Q: A histidine, the only one in its chain, sits in a helix at the binding site of this target, a DUF4258 domain-containing protein from Corynebacterium. The binder is an antibody Fv.

The target sequence is: MAEQGIGPDNSVNYIAKGNPSRPPNYVAGITPHAQKRMAERGVSREQVIDAVAAPDRYLWSSENNTWNVARGNLRIAINNNAWVVTVIKLR

The starting binder is: VH: QVQLVQSGAEVKKPGSSVKVSCKASGGNFGLYAISWVRQAPGQGLEWMGGIVPFYEIINYAQKFQGRVTITADESTSTAYMELSSLRSEDTAVYYCARDINDNLDLDGEINYRLGIWGQGTTVTVSS VL: QSALTQPASVSASPGQSITISCTGTSSDIGGSNSVSWYQQHPGKAPKLLIFDVSIRPSGVSHRFSGSKSGNTASLTISGLQAEDEADYYCSSNAGKNTLVFGTGTKVTVL

Computed backbone of the complex, before any changes:
Amino acid sequence: MAEQGIGPDNSVNYIAKGNPSRPPNYVAGITPHAQKRMAERGVSREQVIDAVAAPDRYLWSSENNTWNVARGNLRIAINNNAWVVTVIKLR
Amino acid sequence: QVQLVQSGAEVKKPGSSVKVSCKASGGNFGLYAISWVRQAPGQGLEWMGGIVPFYEIINYAQKFQGRVTITADESTSTAYMELSSLRSEDTAVYYCARDINDNLDLDGEINYRLGIWGQGTTVTVSS
Amino acid sequence: QSALTQPASVSASPGQSITISCTGTSSDIGGSNSVSWYQQHPGKAPKLLIFDVSIRPSGVSHRFSGSKSGNTASLTISGLQAEDEADYYCSSNAGKNTLVFGTGTKVTVL
């Protein structure tokens, strides 16, 4: 597996060595913060579950230790323990 | 090593548009904010706007709202800035810059820490 | 959004220390931990020296330090060297996911 680059700006945001090659495809939990964002942005639990189960694409964030999952107009941050930590709804 | 390579110098007439490209080599493009910053001759730095490609979040400085369009293509790791209705005051070096971190705040706020800079693109608007 | 205020120039002899101020409002400096500093040599792109008020990226000399008090951020360059002769810009998030630069400071090494 490729390693993150060296130096402040040589880093490449890859899947870290030993990290799974893809996000969880299920939701084990939703943090209080994510629940608040879902309420504010009109996003249902079903929409989150469906997006995690069938993402259009995804990227790993090494700074946040989360997967960023895209489905339609949703962007979902989910960790390797399958906990959703935030939800963003695009306009 | 991650680098940003910009398109070449442009000479433009007043009233026209210019579109500058910024190709990122290597790495994960989509989660990093890409900003556009210009600098007129002998003047300071001026932030024009930025984009986070994966999140499709685009922000513009108020001064440029309505004249600037910032886009990105994740498949080519390339960001673009288009400035319309050019005037002589738009003569400047235009830089793209990437954030040092993929640090999208969990509240969806962007903290700009411009760690990687392109070489700059000189745009000259002559009357 | 008004530019952050910096002195136009600062000069000192090699080995001395200088401090460059960056003054804004409570919304862009006082209440923000997102202050950065950039160095720019003539004809070159800017280089990030400090982010988040005081954090030095890897590869930046320990001679550069940053701090903030009230609505003023400061960059200190200790042990001034000829290579430090450059333009310096502060920046801060200007709320609503935007960025503003300071007016810039020319440092001259005597």

How do the two meet?

A: All structures and binding effects here are computed, with none measured. H: and L: mark the binder's heavy and light chains, each numbered sequentially, and target residues have no prefix. CDR-H3 reaches that histidine, H33, along with R37, S61 and E63. CDR-H2 lies across the target's strands, between R57 and R75. Each variant is compared with the parent, the best design so far.

Q: What comes of N to T at position H:28 with Y to F at position H:55? The asparagine grazes L59 and W60, while the tyrosine hydrogen-bonds to N68 and packs against R75 and I88.

A: The pair is predicted to be neutral, and the parent stays. The pose shifts, with H:T28 grazing only L59. H:F55 lacks the hydroxyl and loses the bond to N68, but its ring keeps the packing.

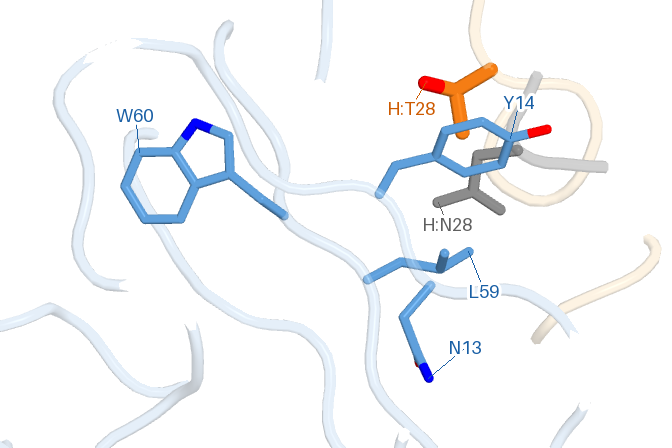
N to T at position H:28 near target L59 and W60, with the old side chain gray, the new one orange and target residues blue. Throughout, dashed lines are the polar contacts of just the one model drawn; the text follows the consensus of the predictions, so the two can differ.

Q: And Y to F at position H:55 with D to E at position H:102? The aspartate hydrogen-bonds to S61 and rests against E63, despite their like charges.

A: This variant is predicted to bind more tightly and becomes the parent. In a shifted pose, H:F55 packs against N68, R75 and I88. H:E102 keeps the bond to S61, adds packing there and makes a backbone hydrogen bond with E63. Its extra methylene may give a better reach, but neither swap is tested alone, so they share the credit.

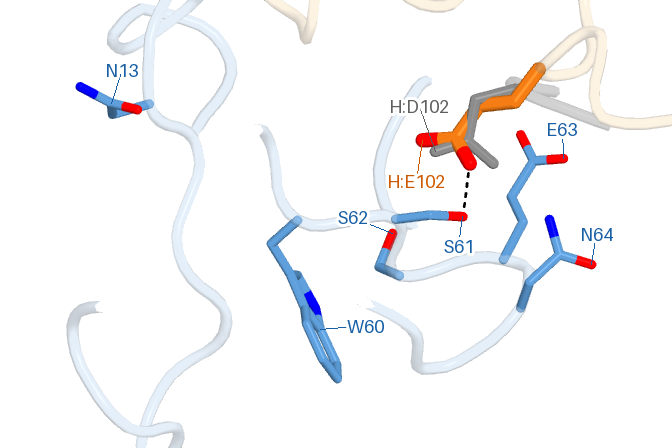
D to E at position H:102, beside target S61, S62, E63 and N64.

Q: In CDR-L3, L:K96 has no lasting contact with the target. What does K to D at position L:96 do?

A: The calculation shows no real change, so the lysine stays. The aspartate makes no lasting contact either, which probably explains why reversing the charge matters so little.

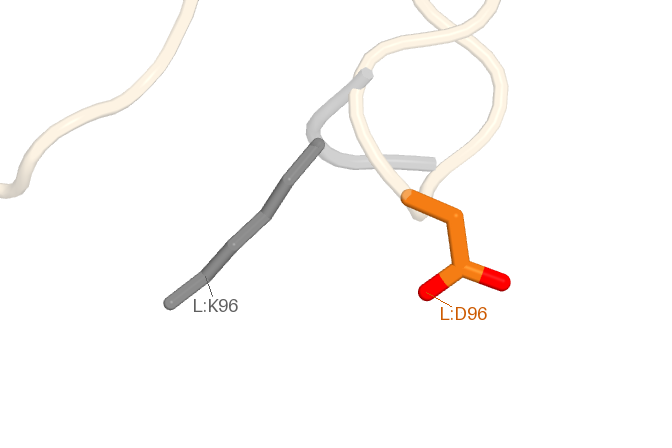
K to D at position L:96, with the old binder laid onto the new pose and no target residue close enough to draw.

Q: Consider F to I at position H:54 with D to W at position H:107. The phenylalanine lies against R57, Y58, L59, N68, V69, A70 and R75, with backbone bonds to both arginines. The aspartate forms a salt bridge with R37.

A: The calculation strongly disfavors this variant, and it is dropped. No reliable pose emerges, so new contacts cannot be described. Isoleucine may cover the strands less well than a flat ring, and tryptophan cannot form the salt bridge. Either or both could be responsible.

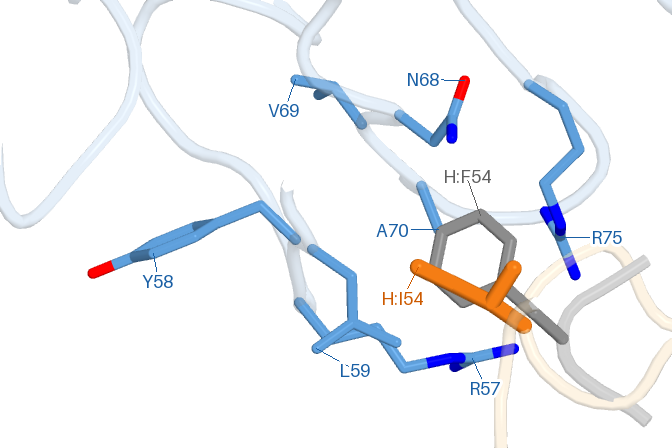
F to I at position H:54, among target R57, Y58, L59, N68, A70 and R75.

Q: How about I to P at position H:100, where the isoleucine only brushes E63?

A: It is predicted to be neutral and is not kept. Proline brushes E63 too, suggesting that this position contributes little with either residue.

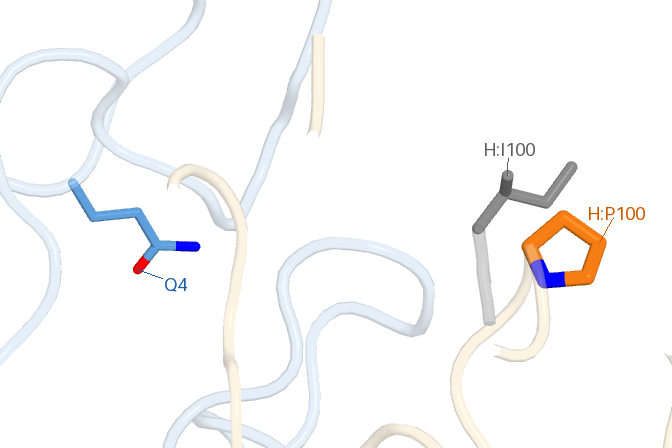
I to P at position H:100, with target Q4.

Q: H:L104 packs against N64 in a target loop. What happens with L to P at position H:104?

A: The variant is predicted to bind much more tightly, and it takes over as parent. Proline only grazes I88, and H:E56 loses its packing on L90, so the contacts do not explain the gain. Proline restricts backbone rotation, and it may hold CDR-H3 in a shape that suits the site.

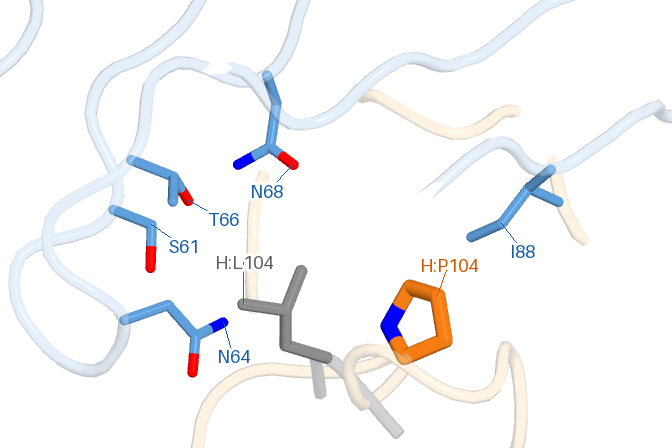
L to P at position H:104, near target S61, N64, N68 and I88.

Q: H:E102 bonds to S61 and E63 and packs against both, with its charge close to that of E63. What about E to I at position H:102?

A: That is predicted to be highly deleterious, and glutamate stays. The model cannot place the binder with confidence. Isoleucine removes the like charge, but its side chain cannot hydrogen-bond to S61, which may be the greater cost.

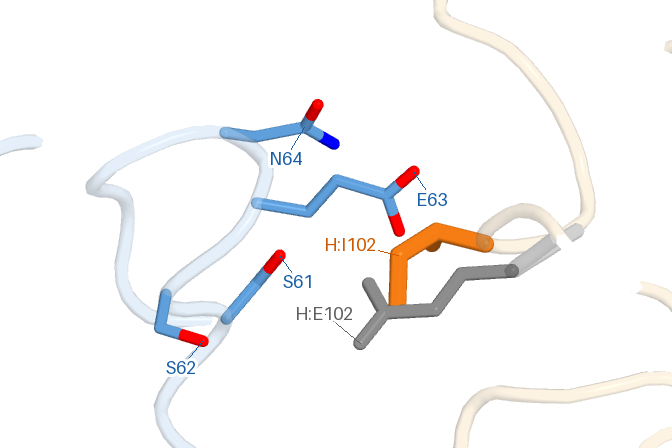
E to I at position H:102, beside target S61, S62, E63 and N64.

Q: Take I to V at position H:110 together with K to D at position L:96. Neither original residue has a steady hold on the target.

A: The pair is predicted to bind more weakly and is set aside. Neither new residue gains a steady contact, yet H:L106 loses its packing on V85 and H:D107 its hydrogen bond to H33. The light-chain swap is neutral on an earlier parent, which hints that H:I110 supports the loop, though the valine is never tested alone.

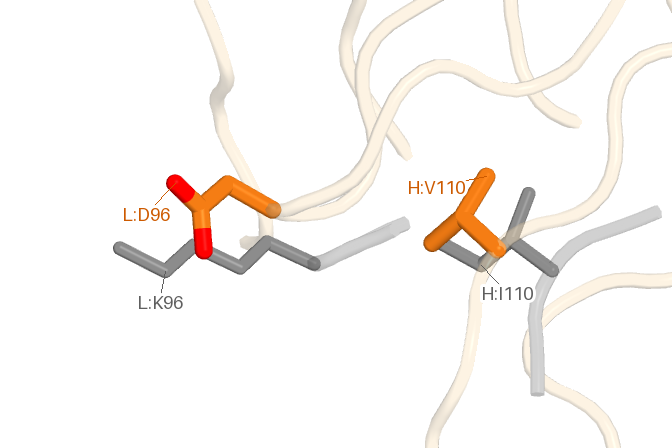
I to V at position H:110 and K to D at position L:96, with no target residue near enough to draw.

Q: What does E to K at position H:102 do? It puts a positive charge where the glutamate touches S61 and the acidic E63.

A: It is strongly disfavored by the calculation, so the parent stands. Lysine keeps the backbone bond with E63 but forms no salt bridge and loses S61. The contacts of H:L106 with V85 and H:D107 with H33 also go. Fitting against S61 seems to matter more than complementing the nearby charge.

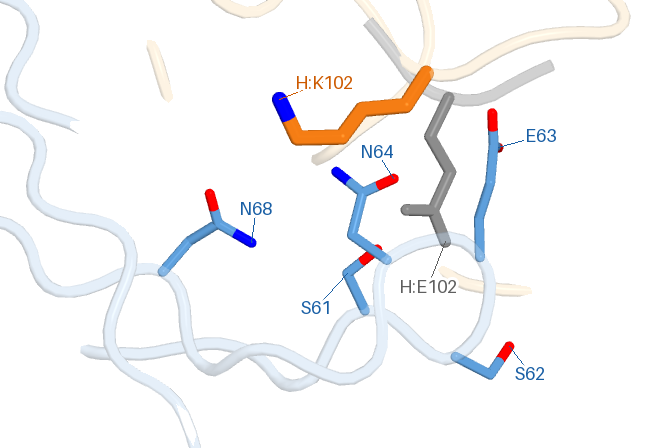
E to K at position H:102, near target S61, E63, N64 and N68.

Q: And L to T at position H:31 with E to N at position H:102? The leucine packs against L59 and S61, beside the glutamate's contacts with S61 and E63.

A: Predicted binding is much weaker, and neither swap is kept. There is no trustworthy pose. Threonine offers less nonpolar surface to L59, and asparagine is shorter than glutamate and uncharged. Both changes lie near S61, and their effects cannot be separated.

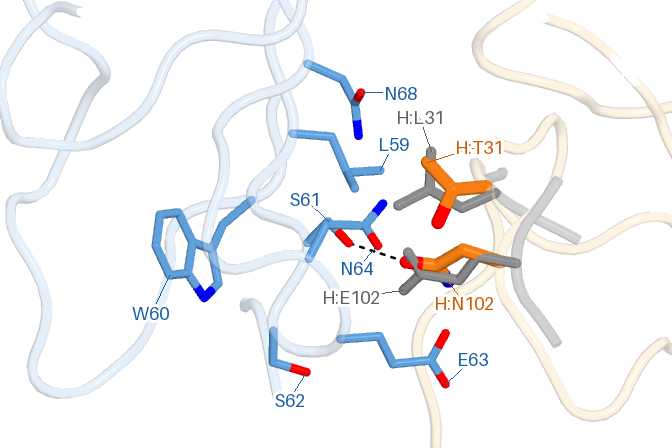
E to N at position H:102 and L to T at position H:31, near target L59, W60, S61 and E63.

Q: H:L106 makes backbone bonds with H33 and T86 and packs against N64, V85 and T86. How does L to K at position H:106 fare?

A: The swap is predicted to be deleterious, and leucine stays. Both backbone bonds survive, but the packing disappears. A flexible, charged side chain probably fits the partly nonpolar surface around V85 less well.

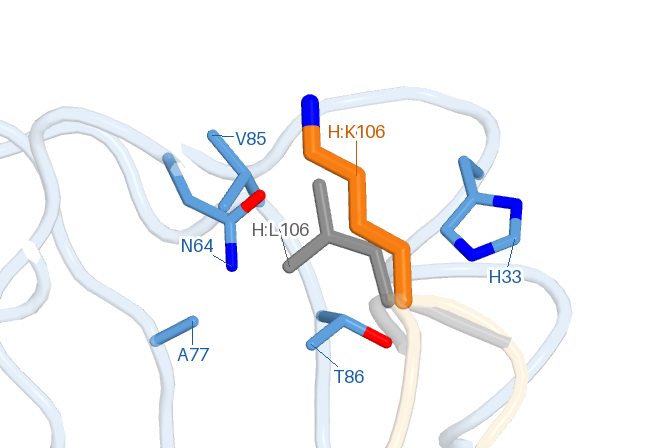
L to K at position H:106, among target H33, N64, V85 and T86.

Q: What about P to T at position H:104, where the proline just brushes I88?

A: The variant is predicted to bind far more weakly, so proline is retained. Threonine gains a hydrogen bond to N64, and H:L106 gains packing on I88. However, H:L106 loses its bond to H33 and its contact with V85, and H:F55 loses N68. Both leucine and threonine touch N64 yet trail proline, which fits the idea that loop shape matters most here.

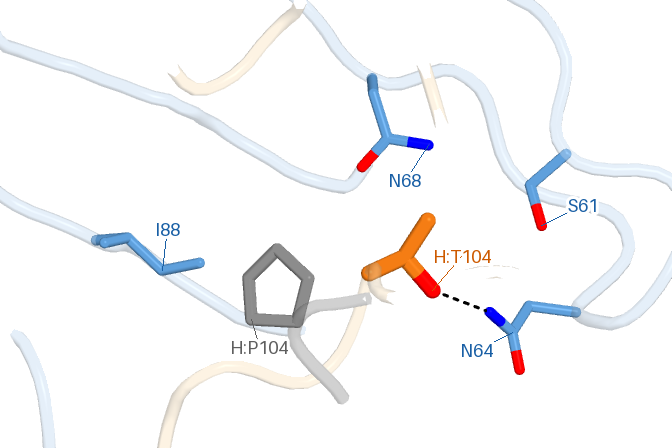
P to T at position H:104, near target S61, N64, N68 and I88.

Q: Suppose the swap is L to G at position H:106, removing the side chain that lies against N64, V85 and T86.

A: The calculation disfavors it, and the parent is unchanged. Glycine keeps the backbone bond with T86 but loses the one with H33 and all the packing. Taken with the lysine result, this suggests that leucine's nonpolar bulk adds something that backbone bonds cannot supply.

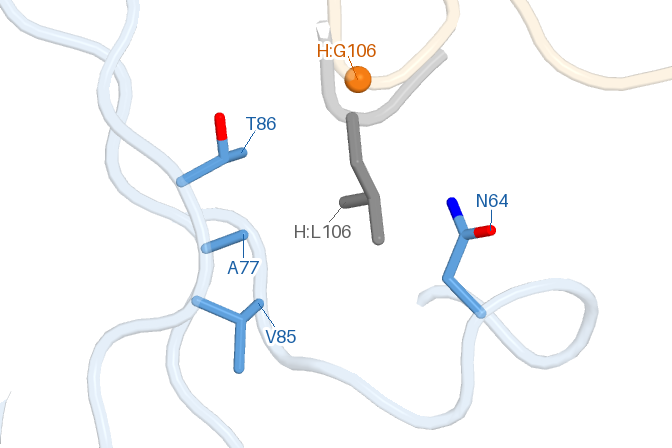
L to G at position H:106, near target N64, A77, V85 and T86.

Q: H:N103 makes no persistent contact with the target. What follows from N to F at position H:103?

A: This swap is predicted to be beneficial and is carried into a new parent. The ring packs against I88, and covering that nonpolar side chain plausibly drives the gain. H:E102 and H:P104 also add hydrogen bonds involving the backbone, with E63 and N64 respectively. The backbone bond with R75 passes from H:F54 to H:F55, while H:F54 stops packing on R75 and H:E74 loses its salt bridge with R57.

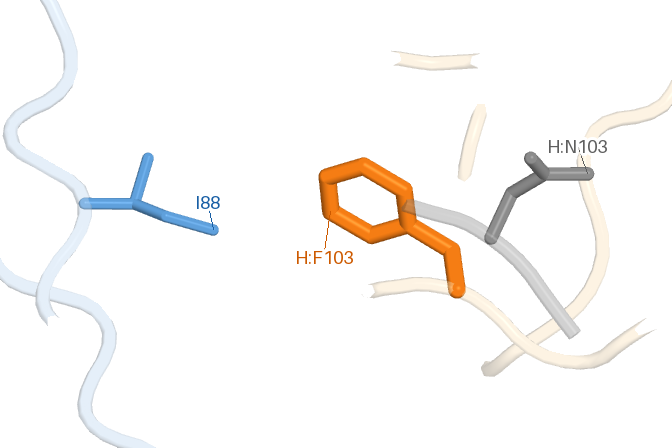
N to F at position H:103, beside target I88.

Q: On this parent, H:I100 still only grazes E63. What does I to P at position H:100 do here?

A: Predicted binding is about the same, and isoleucine stays. Proline again grazes E63. H:E102 gains a bond to the backbone of S62 while H:P104 loses packing on I88, changes that may offset each other.

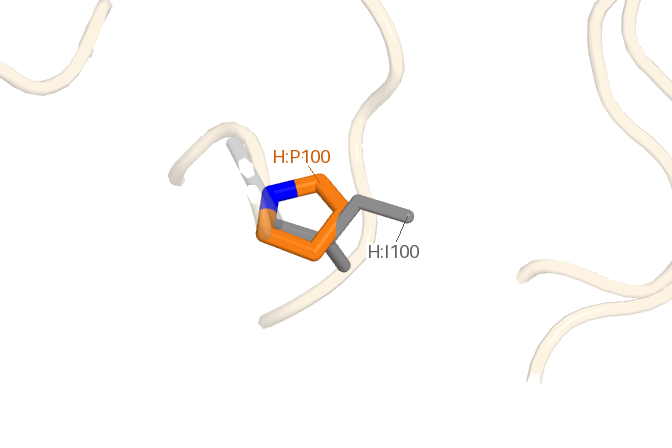
I to P at position H:100, with no target residue within drawing distance.

Q: Its neighbor H:N101 also touches E63 lightly. How does N to R at position H:101 turn out?

A: The calculation neither favors nor disfavors it, so it is not adopted. Arginine only skims E63 and forms no salt bridge. Having an opposite charge nearby is apparently not enough.

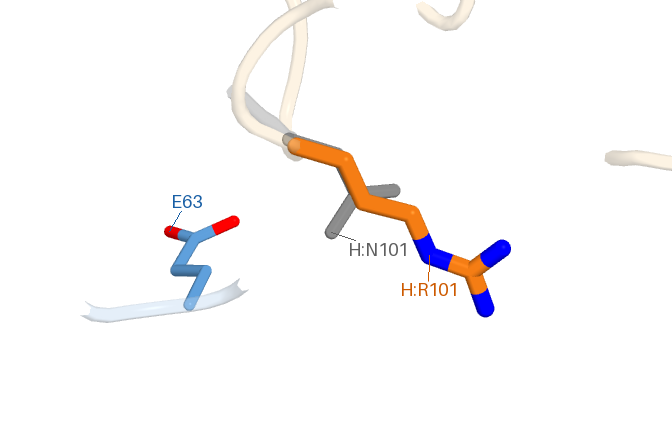
N to R at position H:101, near target E63.

Q: And G to D at position L:95, where the glycine has no regular contact with the target?

A: It is predicted to be neutral, and the parent stays. The aspartate finds no steady partner either, so this part of CDR-L3 seems to lie outside the interface.

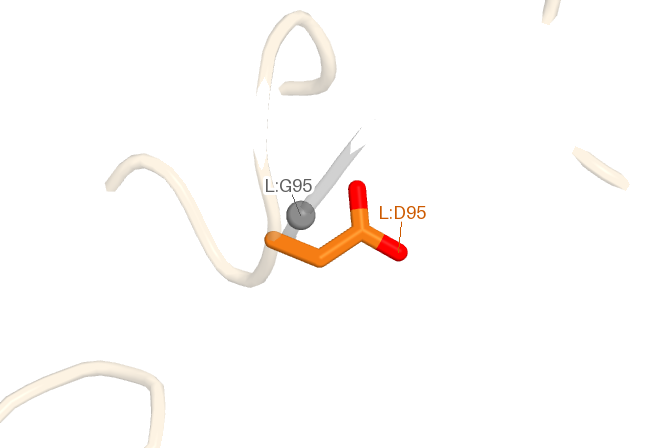
G to D at position L:95, with no target residue close enough to draw.

Q: Which design is best overall?

A: It is the one carrying Y to F at position H:55, D to E at position H:102, N to F at position H:103 and L to P at position H:104. It is predicted to bind much more tightly than the starting design, with a confidently modelled interface.

Its sequence is: VH: QVQLVQSGAEVKKPGSSVKVSCKASGGNFGLYAISWVRQAPGQGLEWMGGIVPFFEIINYAQKFQGRVTITADESTSTAYMELSSLRSEDTAVYYCARDINEFPDLDGEINYRLGIWGQGTTVTVSS VL: QSALTQPASVSASPGQSITISCTGTSSDIGGSNSVSWYQQHPGKAPKLLIFDVSIRPSGVSHRFSGSKSGNTASLTISGLQAEDEADYYCSSNAGKNTLVFGTGTKVTVL

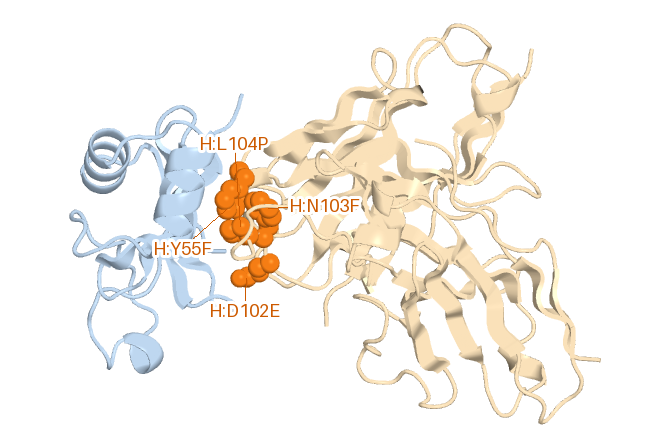
The whole final complex, with the target pale blue, the binder pale orange and the side chains that differ from the start as orange spheres.

Q: What does this target want from a binder?

A: The predictions favor a heavy-chain interface with aromatic and nonpolar side chains over the target's strands. H:F54 covers R57, Y58, L59, N68 and A70, H:L31 lies against L59 and S61, and H:F55 and H:F103 meet I88. Acidic residues pair with the surrounding arginines: H:E56 with R57 and R75, H:D107 with R37, and H:E109 with R41. Of these positions, only H:103 is tested by a single swap.

Within CDR-H3, the calculation favors glutamate at H:102 to hydrogen-bond with S61, proline at H:104, probably for loop shape, and leucine at H:106, which lies against H33 in the best design. It argues against isoleucine or lysine at H:102, threonine or leucine at H:104, and lysine or glycine at H:106. The paired swaps at H:54 and H:107, at H:31 and H:102, and at H:110 and L:96 are also disfavored. Positive charges placed near E63 bring no predicted gain, and neither do the acidic swaps in CDR-L3.